The target is the HTH-type transcriptional repressor KstR2 from Ferrimicrobium acidiphilum.

Target sequence: MVDSAADERRQEIASLAVSRFALRGFDGTSMNDLARHVGLSKAGIYHYFPSKEAILFEALLGYSERLLVTVLDAVDGGGEPSERLGRVVEAILYLYQDADAYHQAQINDLARLSESEQEVIRNNERQVDALMFVKSRE

Starting minibinder: SLLEEFKSVAREFLRLLEEVKSSGSNEELEEELEKIEDKLLDLFREYFKEFRDKSEKKKKKKKKKKKK

The two are predicted to dock like this:
């Protein structure tokens, strides 16, 4: 019960944080500023995340995994090649309509994460790219 | 931008697919679909390339730079 509410709060914090990072810069955003923005005490936000970097990783990983799962589900539906590509394209458009902050964060701040964290995110992106090209050929 | 161009071409592609569903396909529509599919894949690939290139340049800039 509490874990379900905590999961929702983690997702909310990550989403709001990435928007702040894109608008004000990563270095220009503190944990205390984030806590204030989401209505938590300093101790409250540290209950969810140990650092800004942890929040950044949660946000970028979640976005890249959602993109990959969404594309896989669209491809998995079968049908003619153009119809499969249509579902993939529609899914990408849906995600991209509100993704500007996430894309900015990846361009500006991905290097702040460990090399292994960066590679996980980049690997998800490579899988999406591969799905687009392999399935469009069939 | 590449992202805005991708979105625009993607929306046109989806419109063409709807036209095929509602009116049926013909040789002209199949040719249009093939051309726009190729353009979409090119834009998608170029977007990820640009994205990757910008991220690598930012990484290099941050390694040794100290402002004050």
């Amino acid at each position: 019960m509490v874990d379900s509410a905590a999961d929702e709060r983690r997702q909310e914090i990550a989403s709001l944080a990435v928007s702040r990072f894109a608008l004000r810069g990563f270095d220009g955003t503190s944990m205390n500023d984030l806590a204030r923005h989401v209505g938590l005490s300093k101790a409250g936000i540290y209950h969810y995340f140990p650092s800004k970097e942890a929040i950044l990783f949660e946000a970028l990983l979640g976005y890249s995994e959602r993109l990959l799962v969404t594309v896989l589900d669209a491809v998995d539906g079968g049908g003619e090649p153009s119809e499969r590509l249509g579902r993939v394209v529609e899914a990408i458009l849906y995600l991209y309509q509100d993704a500007d902050a996430y894309h900015q964060a990846q361009i500006n701040d991905l290097a702040r994460l460990s090399e292994s964290e960066q590679e996980v995110i980049r690997n998800n992106e490579r899988q999406v790219d591969a799905l687009m090209f392999v399935k469009s050929r069939e | 931008s590449l992202l805005e161009e991708f979105k625009s071409v993607a929306r046109e592609f989806l419109r063409l697919l709807e036209e095929v569903k509602s009116s049926g396909s013909n040789e002209e529509l199949e040719e249009e679909l093939e051309k726009i599919e190729d353009k979409l894949l090119d834009l998608f690939r170029e977007y990820f390339k640009e994205f990757r290139d910008k991220s690598e340049k930012k990484k290099k800039k941050k390694k040794k730079k100290k402002k004050k």

Every structure and binding outcome here is computed, and none has been tested at the bench.

## Variant 1: F44M/R45N

Against the target, the F44M/R45N form is predicted to perform worse than the starting design, our first incumbent. On the binder's second helix, F44 rests on target I92, V128 and M132, whereas methionine keeps only M132. Next door, asparagine gives up arginine's contact with target F133. Thinner coverage of this hydrophobic patch is a plausible cause.

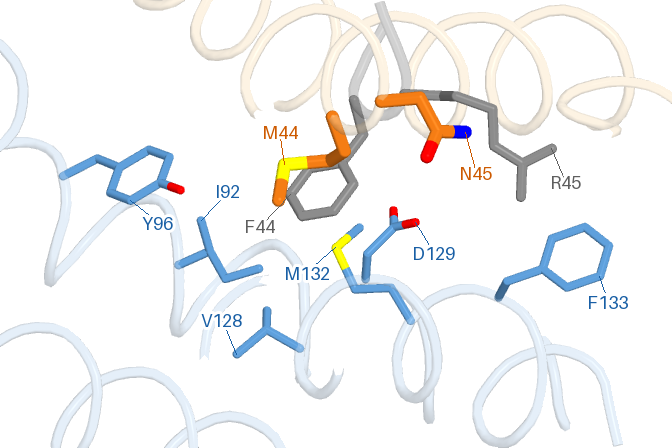
F44M/R45N near target I92, V128, M132 and F133, with old side chains gray, new ones orange and target residues blue. Each close-up shows one of several predicted models, with close polar atoms joined by dashes; the text follows the consensus of the predictions, so the two can differ.

## Variant 2: L3I/F13M

The L3I/F13M variant probably binds worse, going by the prediction. In the binder's first helix, position 3 shifts from target Y96 to H103, while methionine at 13 keeps target L85 and V89 but misses G86. A flat ring may cover that glycine better, though we can't separate the swaps.

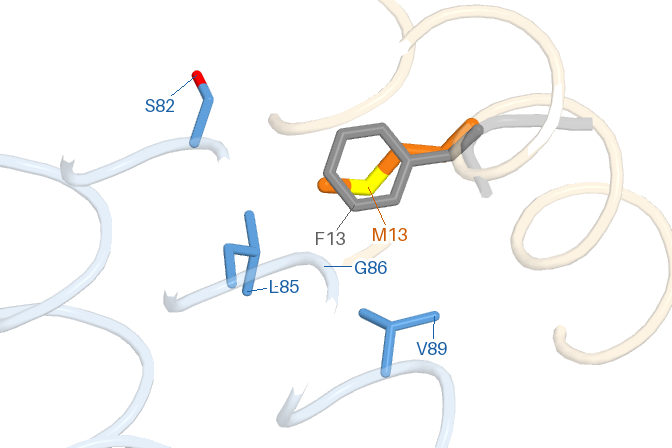
F13M beside target S82, L85, G86 and V89.

## Variant 3: R11Q/L14V

R11Q/L14V is predicted to render the binder far less potent at binding than the incumbent. In the incumbent, R11 only grazes target L93, while L14 lies against target G86, V89 and E90. Shortening that leucine is the natural suspect, but the variant can't be placed reliably on the target, so its contacts are unknown.

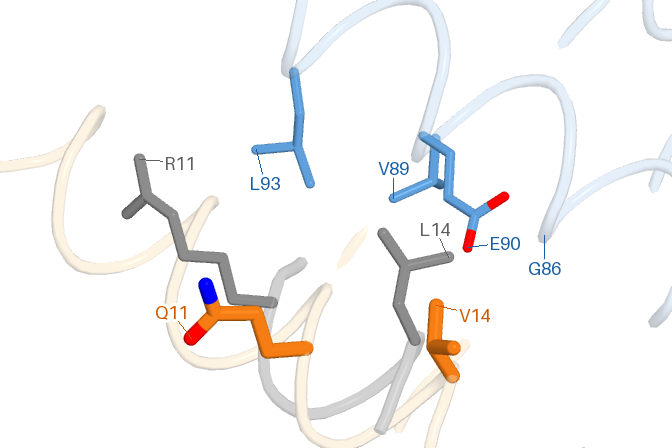
R11Q/L14V with target G86, V89, E90 and L93.

## Variant 4: F6L/K7I

With F6L/K7I installed, we expect an inferior binder. The binder's F6 leans on target I92 and Y96, and leucine merely brushes Y96. At position 7, isoleucine keeps target L93 but loses Y96, so both swaps loosen the first helix's cover of the same tyrosine.

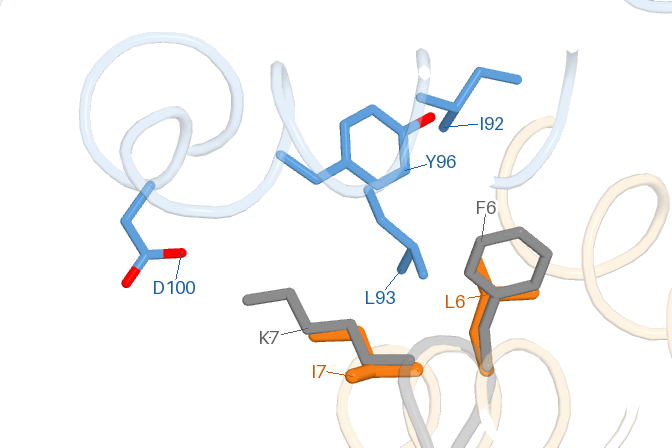
F6L/K7I near target I92, L93, Y96 and D100.

## Variant 5: R11M/F13K

So here's the deal with R11M/F13K: its predicted binding is far worse. No trustworthy bound arrangement emerges, so we can only reason from the incumbent, where F13 covers target L85, G86 and V89. Lysine would bring a charge onto that nonpolar surface, which is usually costly, although R11M may contribute too.

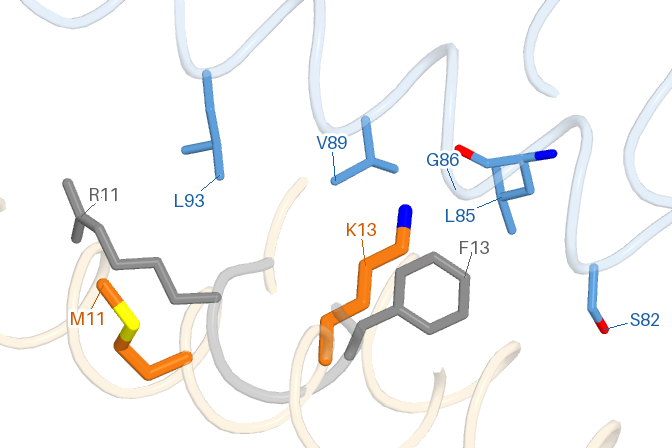
R11M/F13K laid onto the incumbent's pose, near target L85, G86, V89 and L93.

## Variant 6: L17I/K54E

The binder bearing L17I/K54E is modelled to stick less well than the incumbent. Position 17 still meets target S82, and position 54 still meets target I107. One swap moves a branch point and the other reverses a charge, but the contacts don't explain the decline.

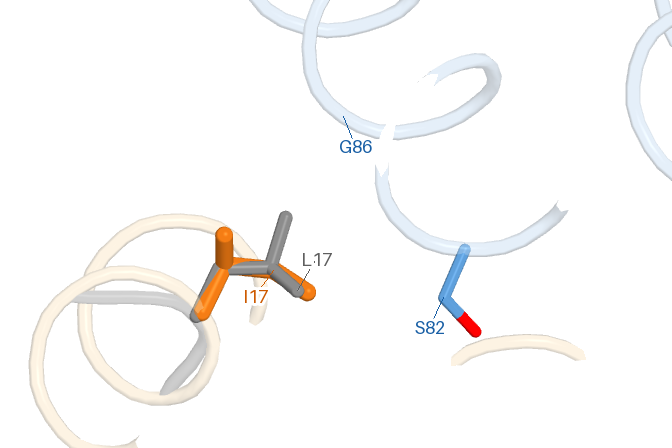
L17I beside target S82 and G86.

## Variant 7: R45L/Y47K

Against the target, the R45L/Y47K form is computed to perform worse. The binder's Y47 both lies against target H103 and hydrogen-bonds to it; lysine stays in touch but bonds to target Y96 instead. Leucine at 45 leaves target F133 for D129, whose charge it can't complement. Farther along, binder K58 loses its hydrogen bond to target N108, so several losses may add up.

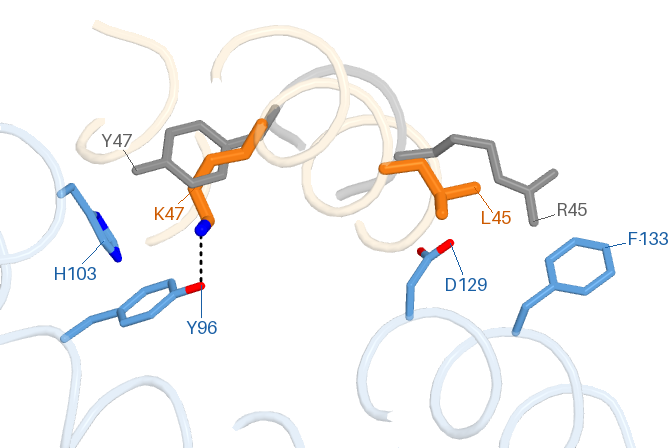
R45L/Y47K with target Y96, H103, D129 and F133.

## Variant 8: L17V/R45L

The L17V/R45L variant probably binds worse, the modelling says. The shorter valine hardly reaches target S82, and leucine at 45 again trades target F133 for D129. Either could matter, and the starting design remains the incumbent.

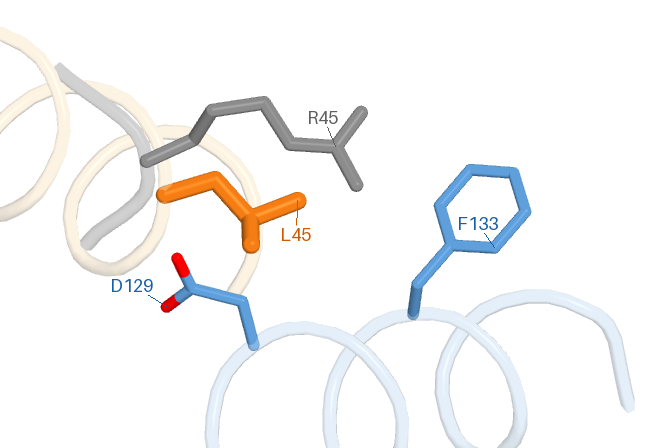
R45L beside target D129 and F133.

## Variant 9: F51Y/K58E

F51Y/K58E is expected to leave the binder about as potent at binding as the incumbent. The new hydroxyl at 51 hydrogen-bonds to target Q106 and E125, but the ring leaves H103, and position 58 loses its bond to target N108. Gains and losses may cancel, especially as polar groups must shed water to pair up. Neither swap is kept.

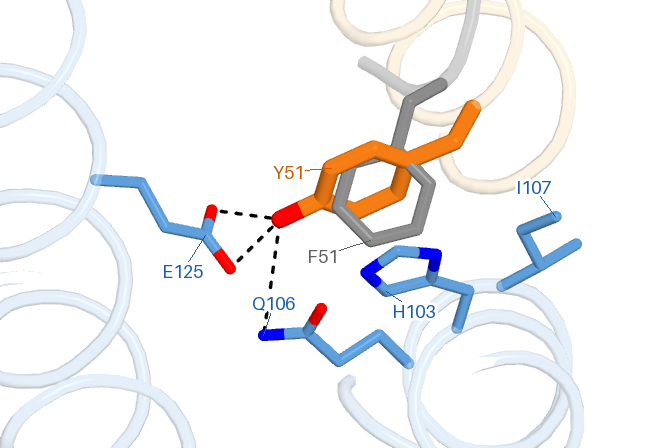
F51Y among target H103, Q106, I107 and E125.

## Variant 10: L43K/F51L

With L43K/F51L installed, the prediction is a far superior binder, and it becomes the incumbent. Leucine at 51 keeps target H103 and I107 while releasing Q106. Binder S55 and K62 gain hydrogen bonds to the target backbone at Q106 and N108, respectively, and binder L40 picks up target L85.

Perhaps the smaller side chain lets the second helix settle more snugly. Position 43 has no lasting target contact before or after, but lysine could help indirectly, so the credit belongs to the pair.

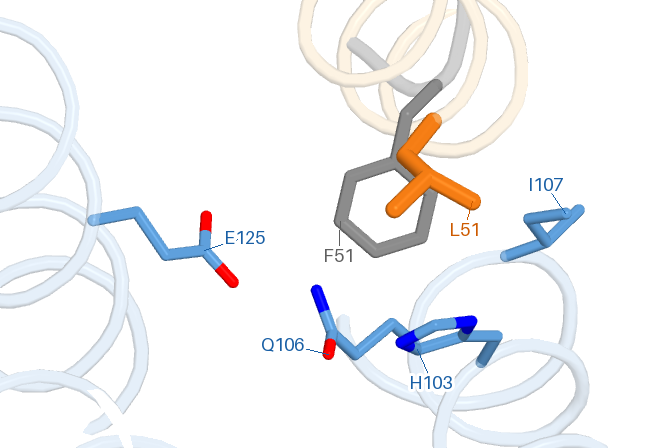
F51L among target H103, Q106, I107 and E125.

## Variant 11: E37D/L51I

Here's the deal with E37D/L51I: it is predicted to bind worse than our new incumbent. Aspartate, a carbon shorter than glutamate, loses the hydrogen bond to target S82 and most of the contact with L85. Isoleucine at 51 exchanges target I107 for Q106. Both swaps look conservative, yet reach and branching change which partners they find.

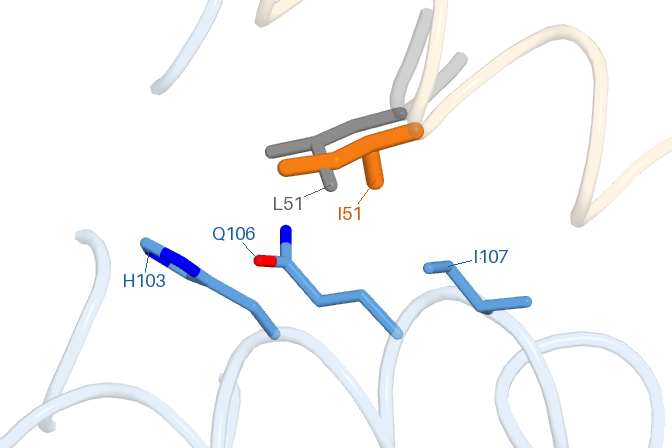
L51I beside target H103, Q106 and I107.

## Variant 12: L17M/L51V

The binder bearing L17M/L51V is expected to stick worse than the incumbent. Methionine at 17 keeps target S82 and adds E83, but valine at 51 loses target H103 and only skims Q106 and I107. That suggests valine is too short here, without clearing the methionine.

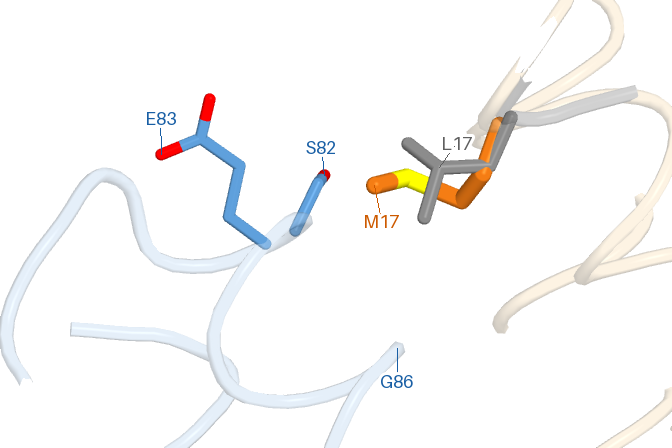
L17M near target S82, E83 and G86.

## Variant 13: F6L/K59A

Against the target, the F6L/K59A form is predicted to perform on a par with the incumbent, which stays. Alanine removes the salt bridge to target E115, but also an unfavorable approach to the positive target R122, so those effects may offset. Leucine at 6 again loses target I92. The contacts don't say why that is tolerated now, but it warns us against blaming F6L alone for variant 4.

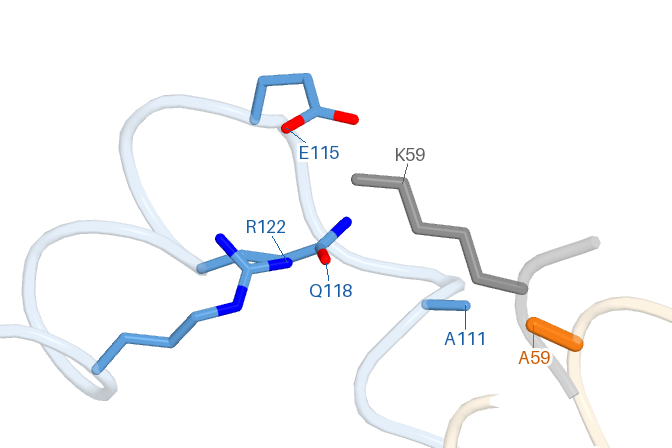
K59A with target A111, E115, Q118 and R122.

## Variant 14: S25G/F48D

The S25G/F48D variant probably binds better, as modelled, and takes over as the incumbent. The contacts don't account for this. The binder's F48 lies against target E125, V128 and D129, and aspartate gives that up to sit near the like charge of E125. Position 25 is in the binder's loop, without persistent target contact. Glycine might ease the turn between the helices, but neither swap is tested alone.

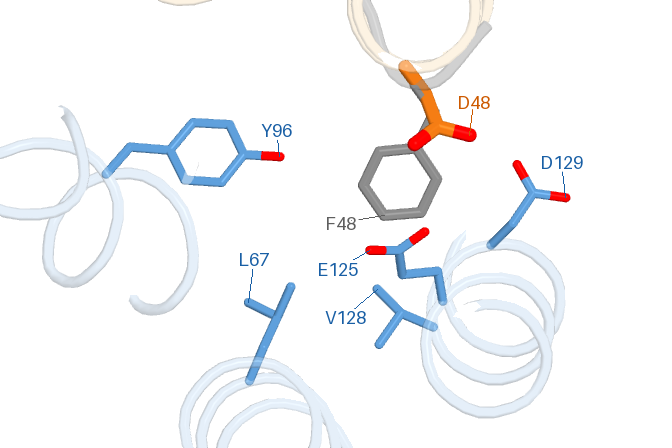
F48D near target L67, Y96, E125, V128 and D129.

## Variant 15: K21Q/Y47E

K21Q/Y47E is computed to make the binder less potent at binding than the incumbent. Position 21 only grazes target E83 either way. The larger change is at 47, where glutamate loses tyrosine's close fit against target Y96 and H103, along with the hydrogen bond to H103. Together with variant 7, this suggests the site suits an aromatic ring with a polar tip.

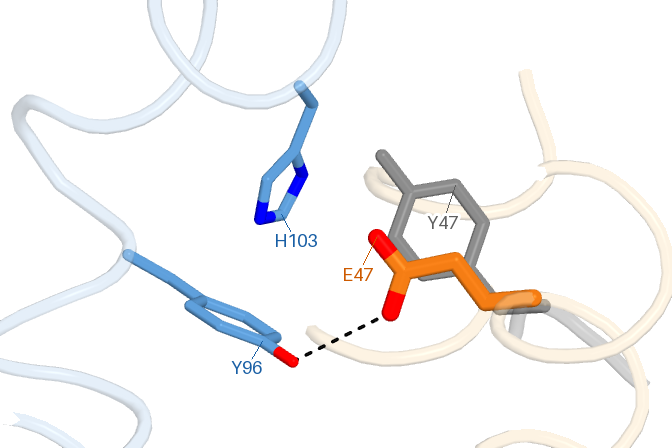
Y47E beside target Y96 and H103.

## Variant 16: E4Q/R45A

With E4Q/R45A installed, we expect an equivalent binder, so the incumbent holds. Position 4 makes no regular contact. Binder R45 by now forms a salt bridge with target D129 and lies against F133, and alanine gives up both. That hints that the earlier setbacks involving position 45 owe something to the accompanying swaps.

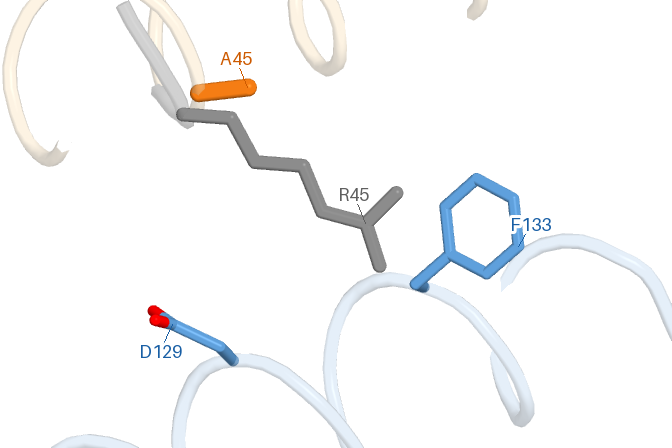
R45A beside target D129 and F133.

## Variant 17: L41I/K66S

So here's the deal with L41I/K66S: predicted binding is about the same, and the swaps aren't carried forward. Binder L41 touches target M132, F133 and R137, while isoleucine retains only R137. Position 66 has no settled target partner in either form. Apparently this part of the interface can tolerate some lost packing.

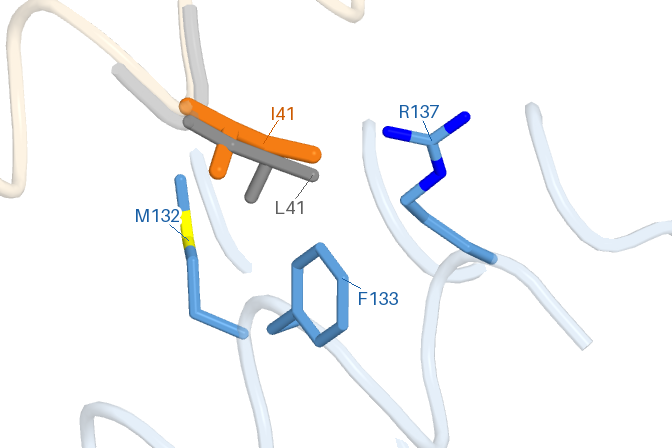
L41I near target M132, F133 and R137.

## What the target asks of a binder

The best design overall is variant 14, which carries S25G/L43K/F48D/F51L and is predicted to bind far better than the start, with a confidently modelled interface.

Final sequence: SLLEEFKSVAREFLRLLEEVKSSGGNEELEEELEKIEDKLLDKFREYDKELRDKSEKKKKKKKKKKKK

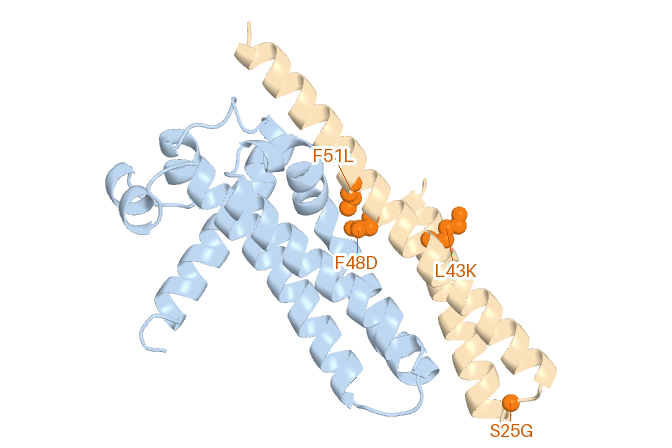
The whole final complex, with the target pale blue, the binder pale orange and the side chains changed by S25G/L43K/F48D/F51L as orange spheres.

Because the swaps come in pairs, lessons about single positions are inferences. On the binder's first helix, the predictions favor large hydrophobic side chains, especially F13 and L14 over the target surface around G86 and V89. Binder L17 by target S82, and binder L3, F6 and K7 around target L93 and Y96, extend that face.

On the second helix, they favor glutamate at 37 to reach target S82, phenylalanine at 44 across target I92 and M132, and tyrosine at 47 against target Y96 and H103. They also favor leucine at 51 on target H103 and I107, together with binder K43, and the pairing of binder G25 with D48. Positions 41, 45 and 59 look more forgiving.

The predictions argue against putting a charge at binder position 13 or 47, shortening 14 or 37, and placing beta-branched residues at 17 or 51. Side-chain shape and reach seem a better guide here than simply adding hydrogen bonds.